Designing a minibinder against a Paenibacillus DUF3898 protein

Target, a DUF3898 domain-containing protein from Paenibacillus, or possibly one domain of it: MAWKTIFESEQLTLVVDQEKSSVMLETSSGGYRPRYVTLHWTPKELDTVIEALHKAKRELAGGNSGE

Starting binder, 94 residues: SIREKAKELLEIVKNEPPSDSRVGAILDIRISRLAKDIAAGSLISISAAISLAEQLRDLVENNRGYFSEEDVRRFLNLLDEILRELRRMRRRFQ

Predicted starting complex, target first:
């Protein structure tokens, strides 16, 4: 297969698409009538998301508040 | 059983993948979710499974060009069988 699931939970699934050289993220709202949103990222877009997530993690730790 | 039918859907996607990997990956994700909802068996899970099976029918119909006509028919027949049984199961909760 040209794709591989690398993370899977009730809230989200992350897949690497080797043919498209891209990452697919699908989220679920849950409930009786779940809504699914599927995002597709190039490697460059993925790098941007990773950087944003690292920033969020730093903010949660209360890092250099006021710097 | 509908658990076996959901496994058959996954086997088709994996063994006879659509010509576009994006469509294949979405199907893999959503059929895997369908199988989990069927196994959970609660009213919430059965209701979610019905919605998901309906969305899967639409996904296959809108992407017919990426499959052989035989595989489209197999997908739709299996999904219709799953939907019929899921709707029966949901009615039993009333």
């Amino acid at each position: 297969m040209a794709w591989k699931t690398i993370f899977e939970s009730e809230q989200l699934t992350l897949v690497v698409d080797q043919e498209k050289s891209s990452v697919m993220l699908e989220t679920s709202s849950g409930g009786y009538r779940p809504r699914y949103v599927t995002l597709h990222w190039t490697p460059k877009e993925l790098d941007t998301v990773i950087e944003a997530l690292h920033k969020a993690k730093r903010e949660l730790a209360g890092g250099n508040s006021g710097e | 059983s509908i658990r076996e039918k959901a496994k058959e859907l996954l086997e088709i996607v994996k063994n006879e993948p659509p010509s576009d990997s994006r469509v294949g990956a979405i199907l893999d994700i959503r059929i895997s979710r369908l199988a989990k909802d069927i196994a959970a068996g609660s009213l919430i899970s059965i209701s979610a499974a019905i919605s998901l099976a309906e969305q899967l029918r639409d996904l296959v119909e809108n992407n017919r060009g990426y499959f052989s006509e035989e595989d489209v028919r197999r997908f739709l027949n299996l999904l219709d069988e799953i939907l019929r049984e899921l709707r029966r199961m949901r009615r039993r909760f009333q």

The site is a face of the target's strands and the loops around it. Binder helix 2 lies across target W3, M24 and E26, helix 1 meets target M1 and W3, and helix 3 runs past target Y32, P34 and Y36. All structures and binding outcomes here come from computation, not experiment.

Each trial makes two substitutions in the binder and is compared with the baseline, the best design so far. Residues are the binder's unless marked as the target's.

Trial 1. In helix 3, I44 rests against target G31 and Y32, and Q55 against target Y36. What do I44R and Q55F do?

Prediction: The variant ranks worse. R44 keeps the same neighbours, but F55 has no lasting hold on the target, and A48 loses its backbone hydrogen bond to target Y32. R30 gains contact with target Y36 and R33 a hydrogen bond to target T13, yet the weaker seating of helix 3 may outweigh these.

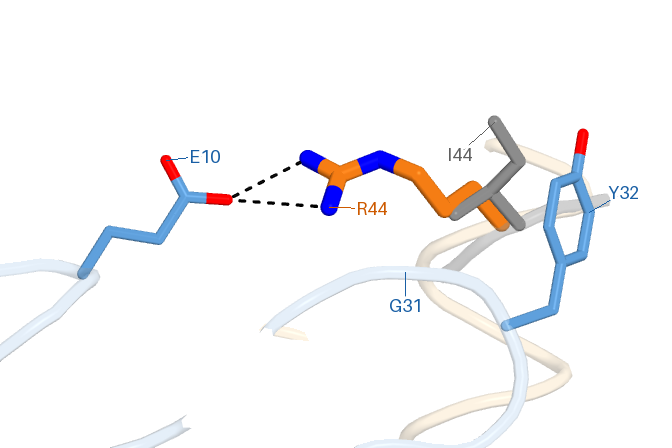
I44R beside target E10, G31 and Y32, with the old side chain gray, the new one orange and target residues blue. Dashes in these pictures mark polar contacts in a single prediction; the discussion ignores those that don't recur across predictions.

Trial 2. R22 in helix 2 lies against target H40 and hydrogen-bonds to it, while Y66 in helix 3 has no regular target partner. How do R22F and Y66K fare?

Prediction: They rank far worse, and the binder has no reliable placement. Phenylalanine cannot supply arginine's hydrogen bond or charge, a plausible cause, though Y66K could also disturb the binder itself.

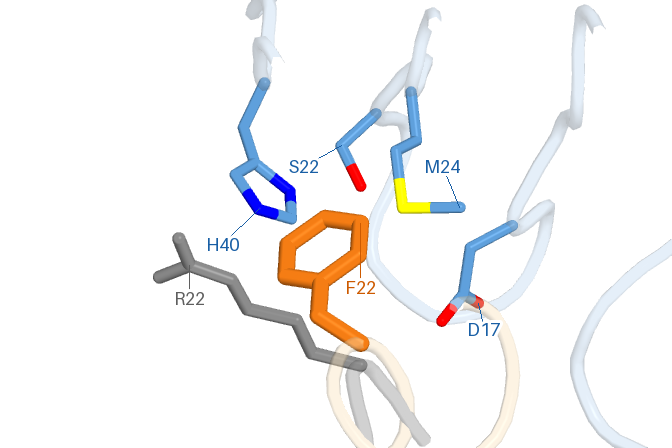
R22F with target D17, S22, M24 and H40.

Trial 3. In helix 2, S21 hydrogen-bonds to target D17 and E19, and K36 forms a salt bridge with target E8. What follows from S21D and K36R?

Prediction: The design ranks far worse, with its position left uncertain. Aspartate would put a negative charge beside two acidic target residues, so repulsion is a likely factor. Arginine keeps the charge at 36, but its bulkier tip may matter too.

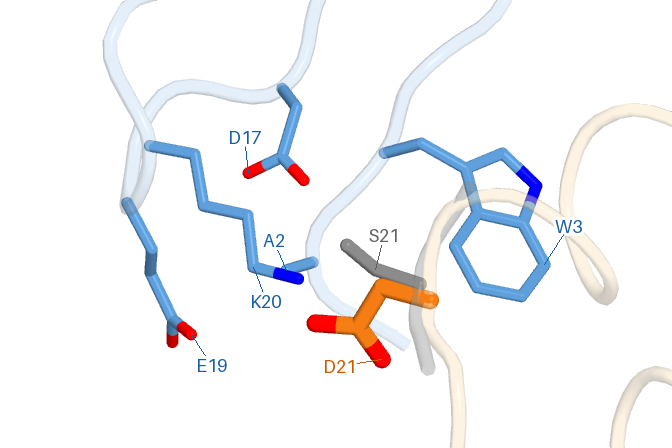
S21D near target A2, W3, D17, E19 and K20.

Trial 4. I26 in helix 2 touches target M24. A48 in helix 3 sits against target P34 and shares a backbone hydrogen bond with target Y32. What about I26V with A48E?

Prediction: This pair ranks worse. V26 still reaches target M24 and E48 still meets target P34, but the backbone bond disappears, as does the contact of L43 with target Y32. R22 and R30 pick up target K20 and Y36, respectively. Glutamate may be too large to let helix 3 approach the loop closely.

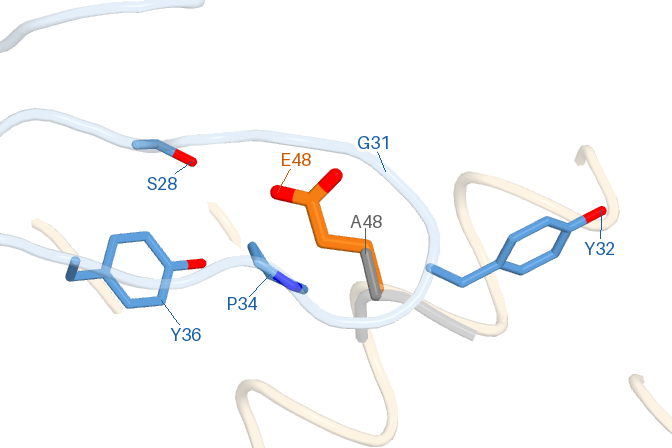
A48E among target S28, G31, Y32, P34 and Y36.

Trial 5. R30 in helix 2 makes a salt bridge with target E26, and S51 in helix 3 only grazes target Y32, R33 and P34. How does the binder take R30N and S51R?

Prediction: It ranks far worse, and no dependable complex emerges. Short, neutral asparagine cannot replace the salt bridge, while arginine at 51 could crowd the loop and repel target R33. Either might be responsible.

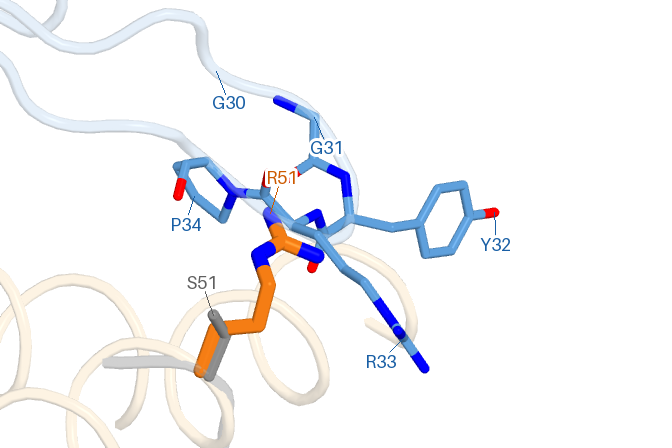
S51R, overlaid on the baseline's pose, with target G30, G31, Y32, R33 and P34.

Trial 6. R30 and R33 in helix 2 both form salt bridges with target E26. Binder R33 also hydrogen-bonds to that residue's backbone and leans on target Y36. What is the effect of R30K and R33K?

Prediction: The lysine version ranks far worse and cannot be placed with confidence. Charge is preserved, which suggests that at least one position needs arginine's flat guanidinium group, able to donate hydrogen bonds in several directions and lie against a ring.

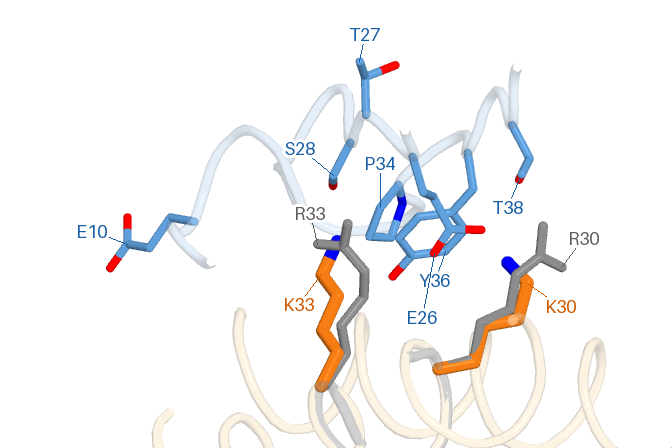
R30K and R33K, overlaid on the baseline's pose, near target E26, S28, Y36 and T38.

Trial 7. K36 pairs with target E8, and L52 in helix 3 presses on target Y36. Where do K36M and L52V leave the design?

Prediction: It ranks worse, and its binding arrangement is doubtful. Methionine has roughly lysine's length without its charge, so it cannot form the salt bridge. Valine, branched close to the backbone, may also suit the helix less well.

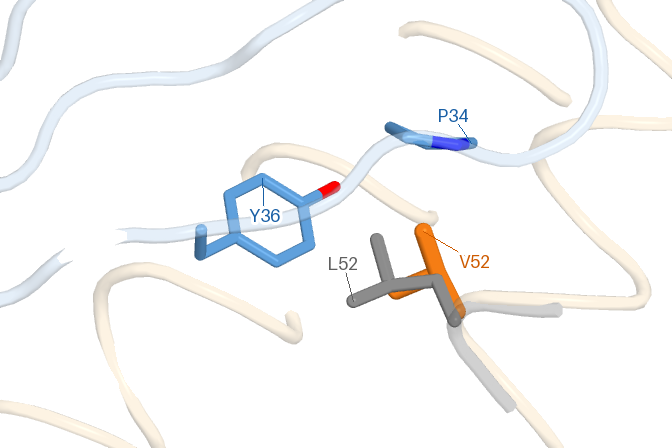
L52V beside target P34 and Y36.

Trial 8. P17, in the loop after helix 1, lies against target W3, and A48 meets target Y32 and P34. What comes of P17L and A48D?

Prediction: The result ranks far worse, without a trustworthy pose. Removing proline may loosen the loop beside target W3. Aspartate, meanwhile, is a poor helix former and would bring a charge into the close approach to target P34.

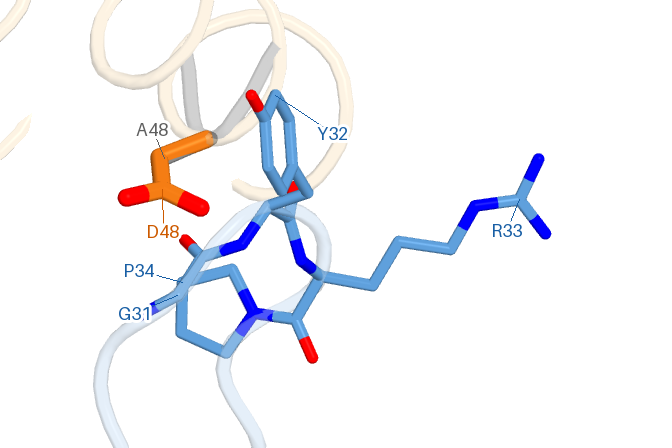
A48D, overlaid on the baseline's pose, with target G31, Y32, R33 and P34.

Trial 9. L9 in helix 1 makes no consistent contact with the target, while L52 presses on target Y36. What happens with L9A and L52S?

Prediction: The variant ranks better, and both substitutions enter the baseline. S52 hydrogen-bonds to target Y36, Q55 to the backbone of target P34, and R33 to target T13, while R30 gains contact with target Y36. I29 lets go of target V15, and L43 of target Y32. A small hydroxyl side chain may let helix 3 settle into polar contacts, although A9, still away from the target, could contribute through the fold.

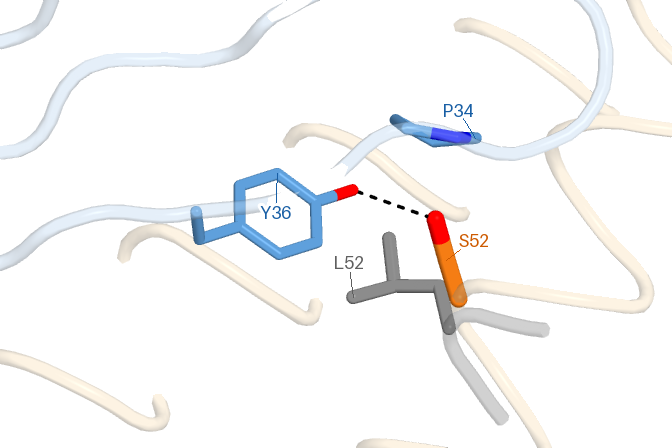
L52S beside target P34 and Y36.

Trial 10. S21 now hydrogen-bonds to target D17 and touches target E19. A25, a turn further along helix 2, rests on target W3 and M24. How do S21Y and A25E compare?

Prediction: They rank worse. Y21 shifts to target K20 and S22, hydrogen-bonding to the latter. E25 keeps alanine's neighbours and bonds to target H40, but its charge sits near target D17. Among other rearrangements, P17 leaves target W3, I26 trades target M24 for H40, and the salt bridge from D20 to target K20 breaks. Bulk and repulsion probably displace this end of the helix.

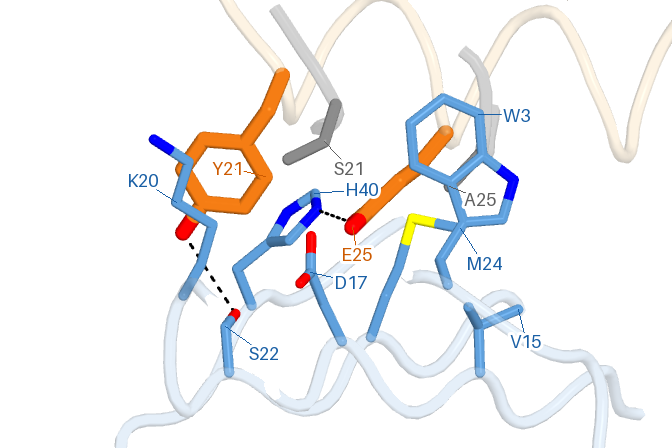
S21Y and A25E with target W3, D17, K20, S22, M24 and H40.

Trial 11. D20, in the loop before helix 2, forms a salt bridge with target K20, as K36 does with target E8. What do D20S and K36V bring?

Prediction: The design ranks far worse and finds no convincing position. Both new side chains are neutral, so helix 2 probably loses an electrostatic anchor at each end.

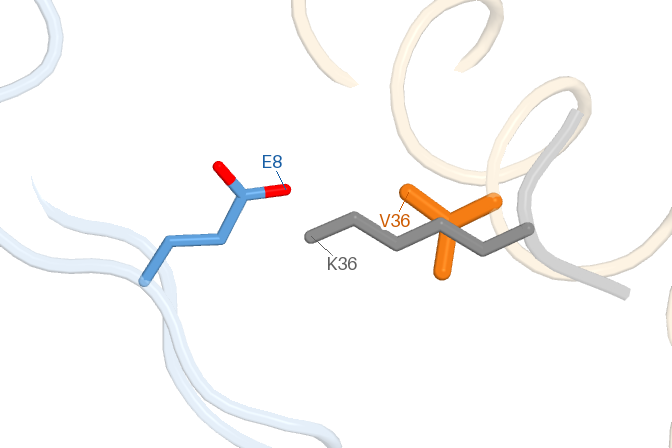
K36V with target E8.

Trial 12. K36 still pairs with target E8, and A48 still lies against target P34 with its backbone bonded to target Y32. What is the outcome of K36S and A48H?

Prediction: Together they rank far worse, leaving the complex poorly defined. Serine cannot make the salt bridge, and a histidine ring may not fit where alanine's methyl group does. Both readings agree with the earlier trials at these positions.

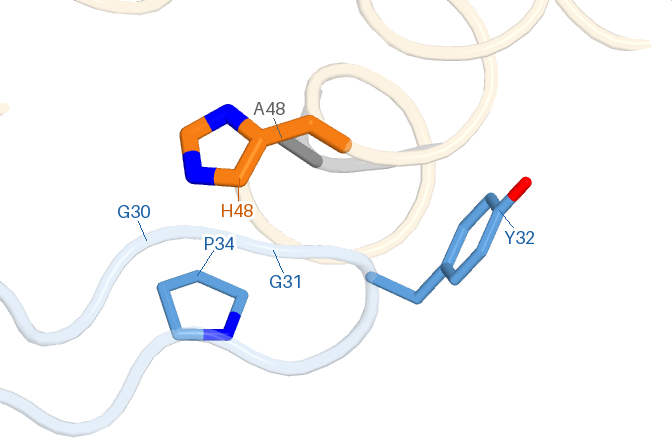
A48H near target G30, G31, Y32 and P34.

Trial 13. A25 rests on target W3 and M24, and S47 in helix 3 touches target Y32. How does the interface respond to A25V and S47Y?

Prediction: The variant ranks worse. V25 extends its reach to target V15 and D17, Y47 stays on target Y32, and S21 meets target W3. I29 regains target V15 but loses target M24. Valine may wedge helix 2 slightly off its seat, though the tyrosine could share the blame.

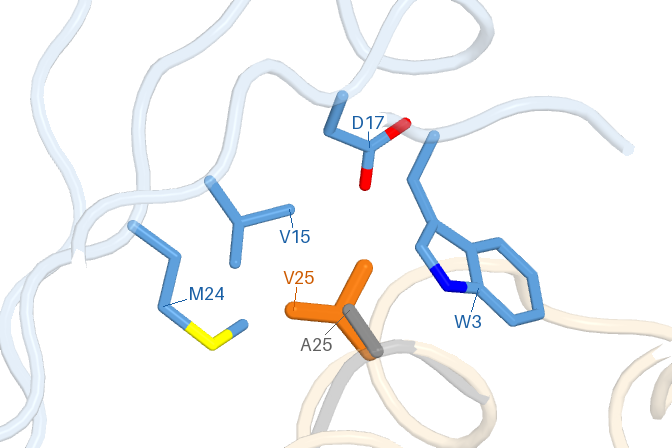
A25V among target W3, V15, D17 and M24.

Trial 14. K14 in helix 1 touches target M1, while F67, in a loop, has no stable target contact. What do K14Y and F67M yield?

Prediction: This design ranks better and becomes the baseline, carrying both substitutions. Y14 stays against target M1, M67 remains off the interface, and R33 loses its hydrogen bond to the backbone of target E26. An aromatic ring may offer methionine a better surface, but the contacts do not clearly explain the gain.

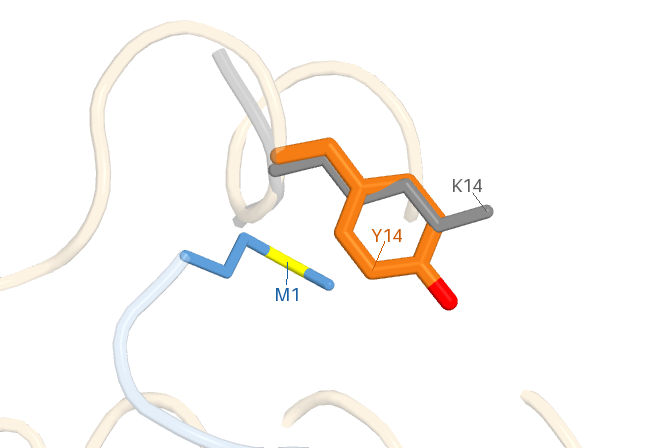
K14Y beside target M1.

Trial 15. I29, in the middle of helix 2, covers target T13, M24 and E26, and S52 hydrogen-bonds to target Y36. What results from I29L and S52P?

Prediction: The pair ranks far worse. L29 keeps isoleucine's partners, whereas P52 lies against target P34 and no longer bonds to target Y36. A48 loses its hold on target Y32 and P34, and R33 comes off target Y36. Proline lacks both a hydroxyl and a backbone NH, so distortion of helix 3 is the likelier cause.

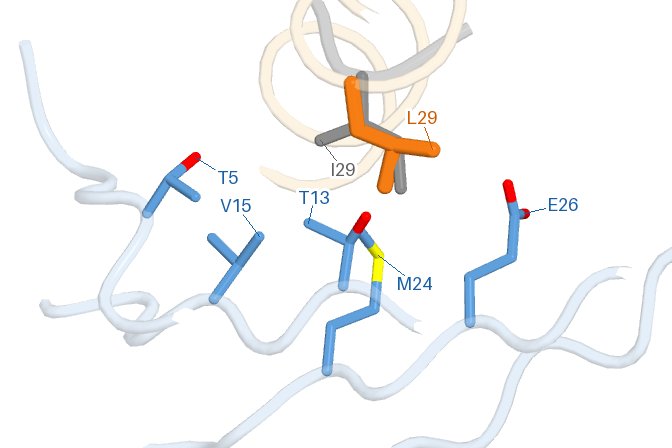
I29L with target T5, T13, V15, M24 and E26.

Trial 16. A25 sits on target W3 and M24, while R30 makes its salt bridge with target E26 and touches target Y36. How do A25E and R30T turn out?

Prediction: They rank far worse, with no credible docking arrangement. Threonine gives up the salt bridge, and glutamate could again clash in charge with target D17. Since E25 still allows a pose in trial 10, the loss of R30 may be the heavier cost.

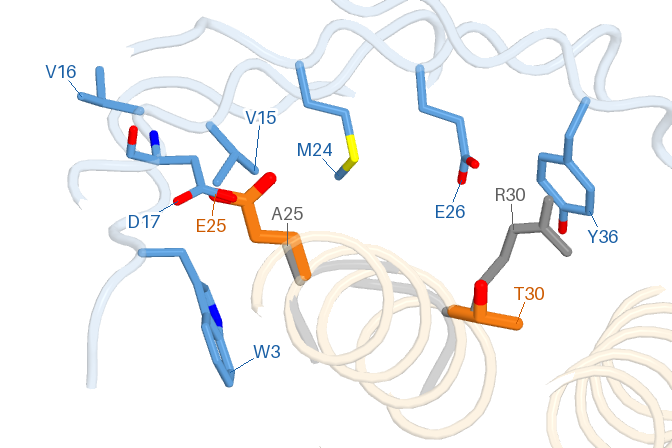
A25E and R30T, overlaid on the baseline's pose, with target W3, D17, M24, E26 and Y36.

Trial 17. R22 lies against target H40. Binder R33 now hydrogen-bonds to target T13 and the backbone of target E10, and leans on target Y36. What do R22Y and R33P change?

Prediction: The binder ranks far worse, and its placement becomes unreliable. Proline cannot make arginine's hydrogen bonds and may kink helix 2. Tyrosine at 22, like phenylalanine before it, also removes a positive charge.

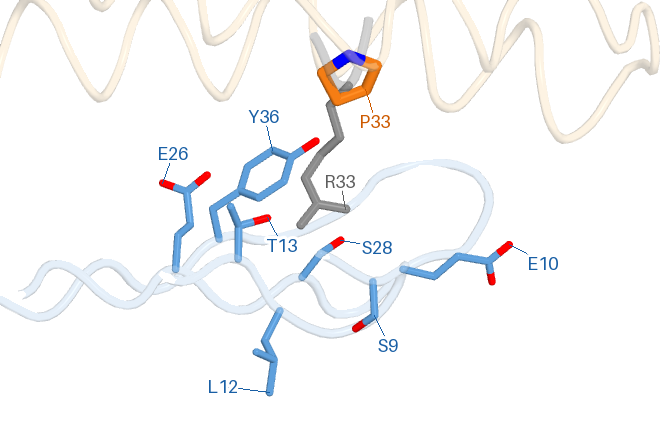
R33P, overlaid on the baseline's pose, near target E10, T13, E26 and Y36.

Trial 18. E16, in the loop after helix 1, has no settled target partner, and I44 now only brushes target G31 and Y32. What happens under E16N and I44K?

Prediction: The variant ranks better, and the baseline takes both substitutions. K44 lies more fully against target G31 and Y32, while N16 stays clear of the target. Lysine's flexible chain may follow the tyrosine ring well, and both changes make the binder more positive toward an acidic site. Arginine at 44 belongs to a worse design in trial 1, so either Q55F masks a benefit there or charge alone is not the explanation.

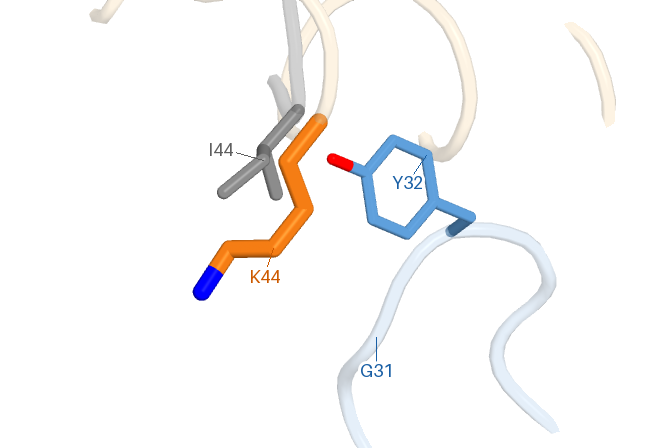
I44K beside target G31 and Y32.

Trial 19. R22 touches target K20 and H40, and R30 contacts target Y36 and pairs with target E26. Where do R22A and R30G lead?

Prediction: The design ranks far worse, and no secure pose is found. Neither replacement has arginine's reach or charge, and glycine may also weaken helix 2.

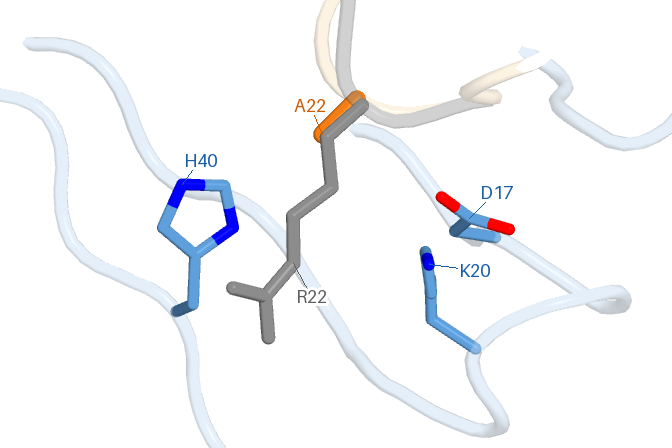
R22A, overlaid on the baseline's pose, with target D17, K20 and H40.

The best design overall comes from trial 18 and carries L9A, K14Y, E16N, I44K, L52S and F67M. It ranks far better than the start, and its predicted interface is confident.

Final binder: SIREKAKEALEIVYNNPPSDSRVGAILDIRISRLAKDIAAGSLKSISAAISSAEQLRDLVENNRGYMSEEDVRRFLNLLDEILRELRRMRRRFQ

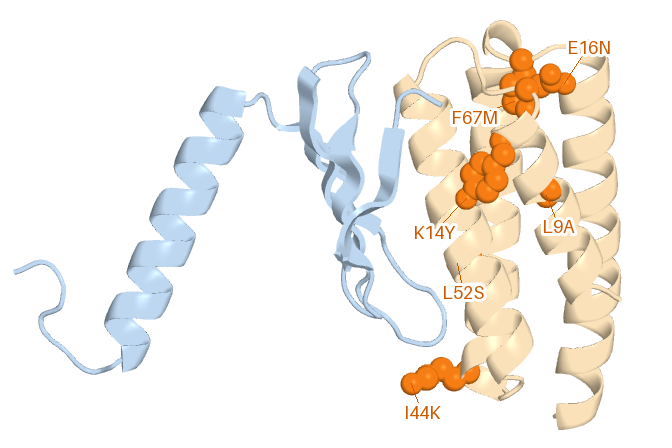
The final complex, with the target pale blue, the binder pale orange and the side chains that differ from the start shown as orange spheres.

What does this target want from a binder? Because substitutions come in pairs, each single preference is an inference. The predictions favor keeping helix 2 as the core of the interface, with small A25 and nonpolar I26 and I29 around target M24, and with V13, P17 and the hydrogen-bonding D28 around target W3. They favor arginine at 30 and 33 facing target E26 and Y36, R22 at target H40, and S21 bonding to target D17. At the ends, D20 pairs with target K20 and K36 with target E8. Every variant that replaces R22, R30, R33 or K36 lacks a confident pose, even when the charge is kept.

Along helix 3, the predictions favor alanine at 48 for a close backbone approach to target Y32, serine at 52 and glutamine at 55 for hydrogen bonds around target P34 and Y36, and, tentatively, lysine at 44. Tyrosine at 14, against target M1, is also tentatively favored. They disfavor acidic residues near target D17 and E19, larger side chains at 21, 25 and 48, and proline within the contacting helices.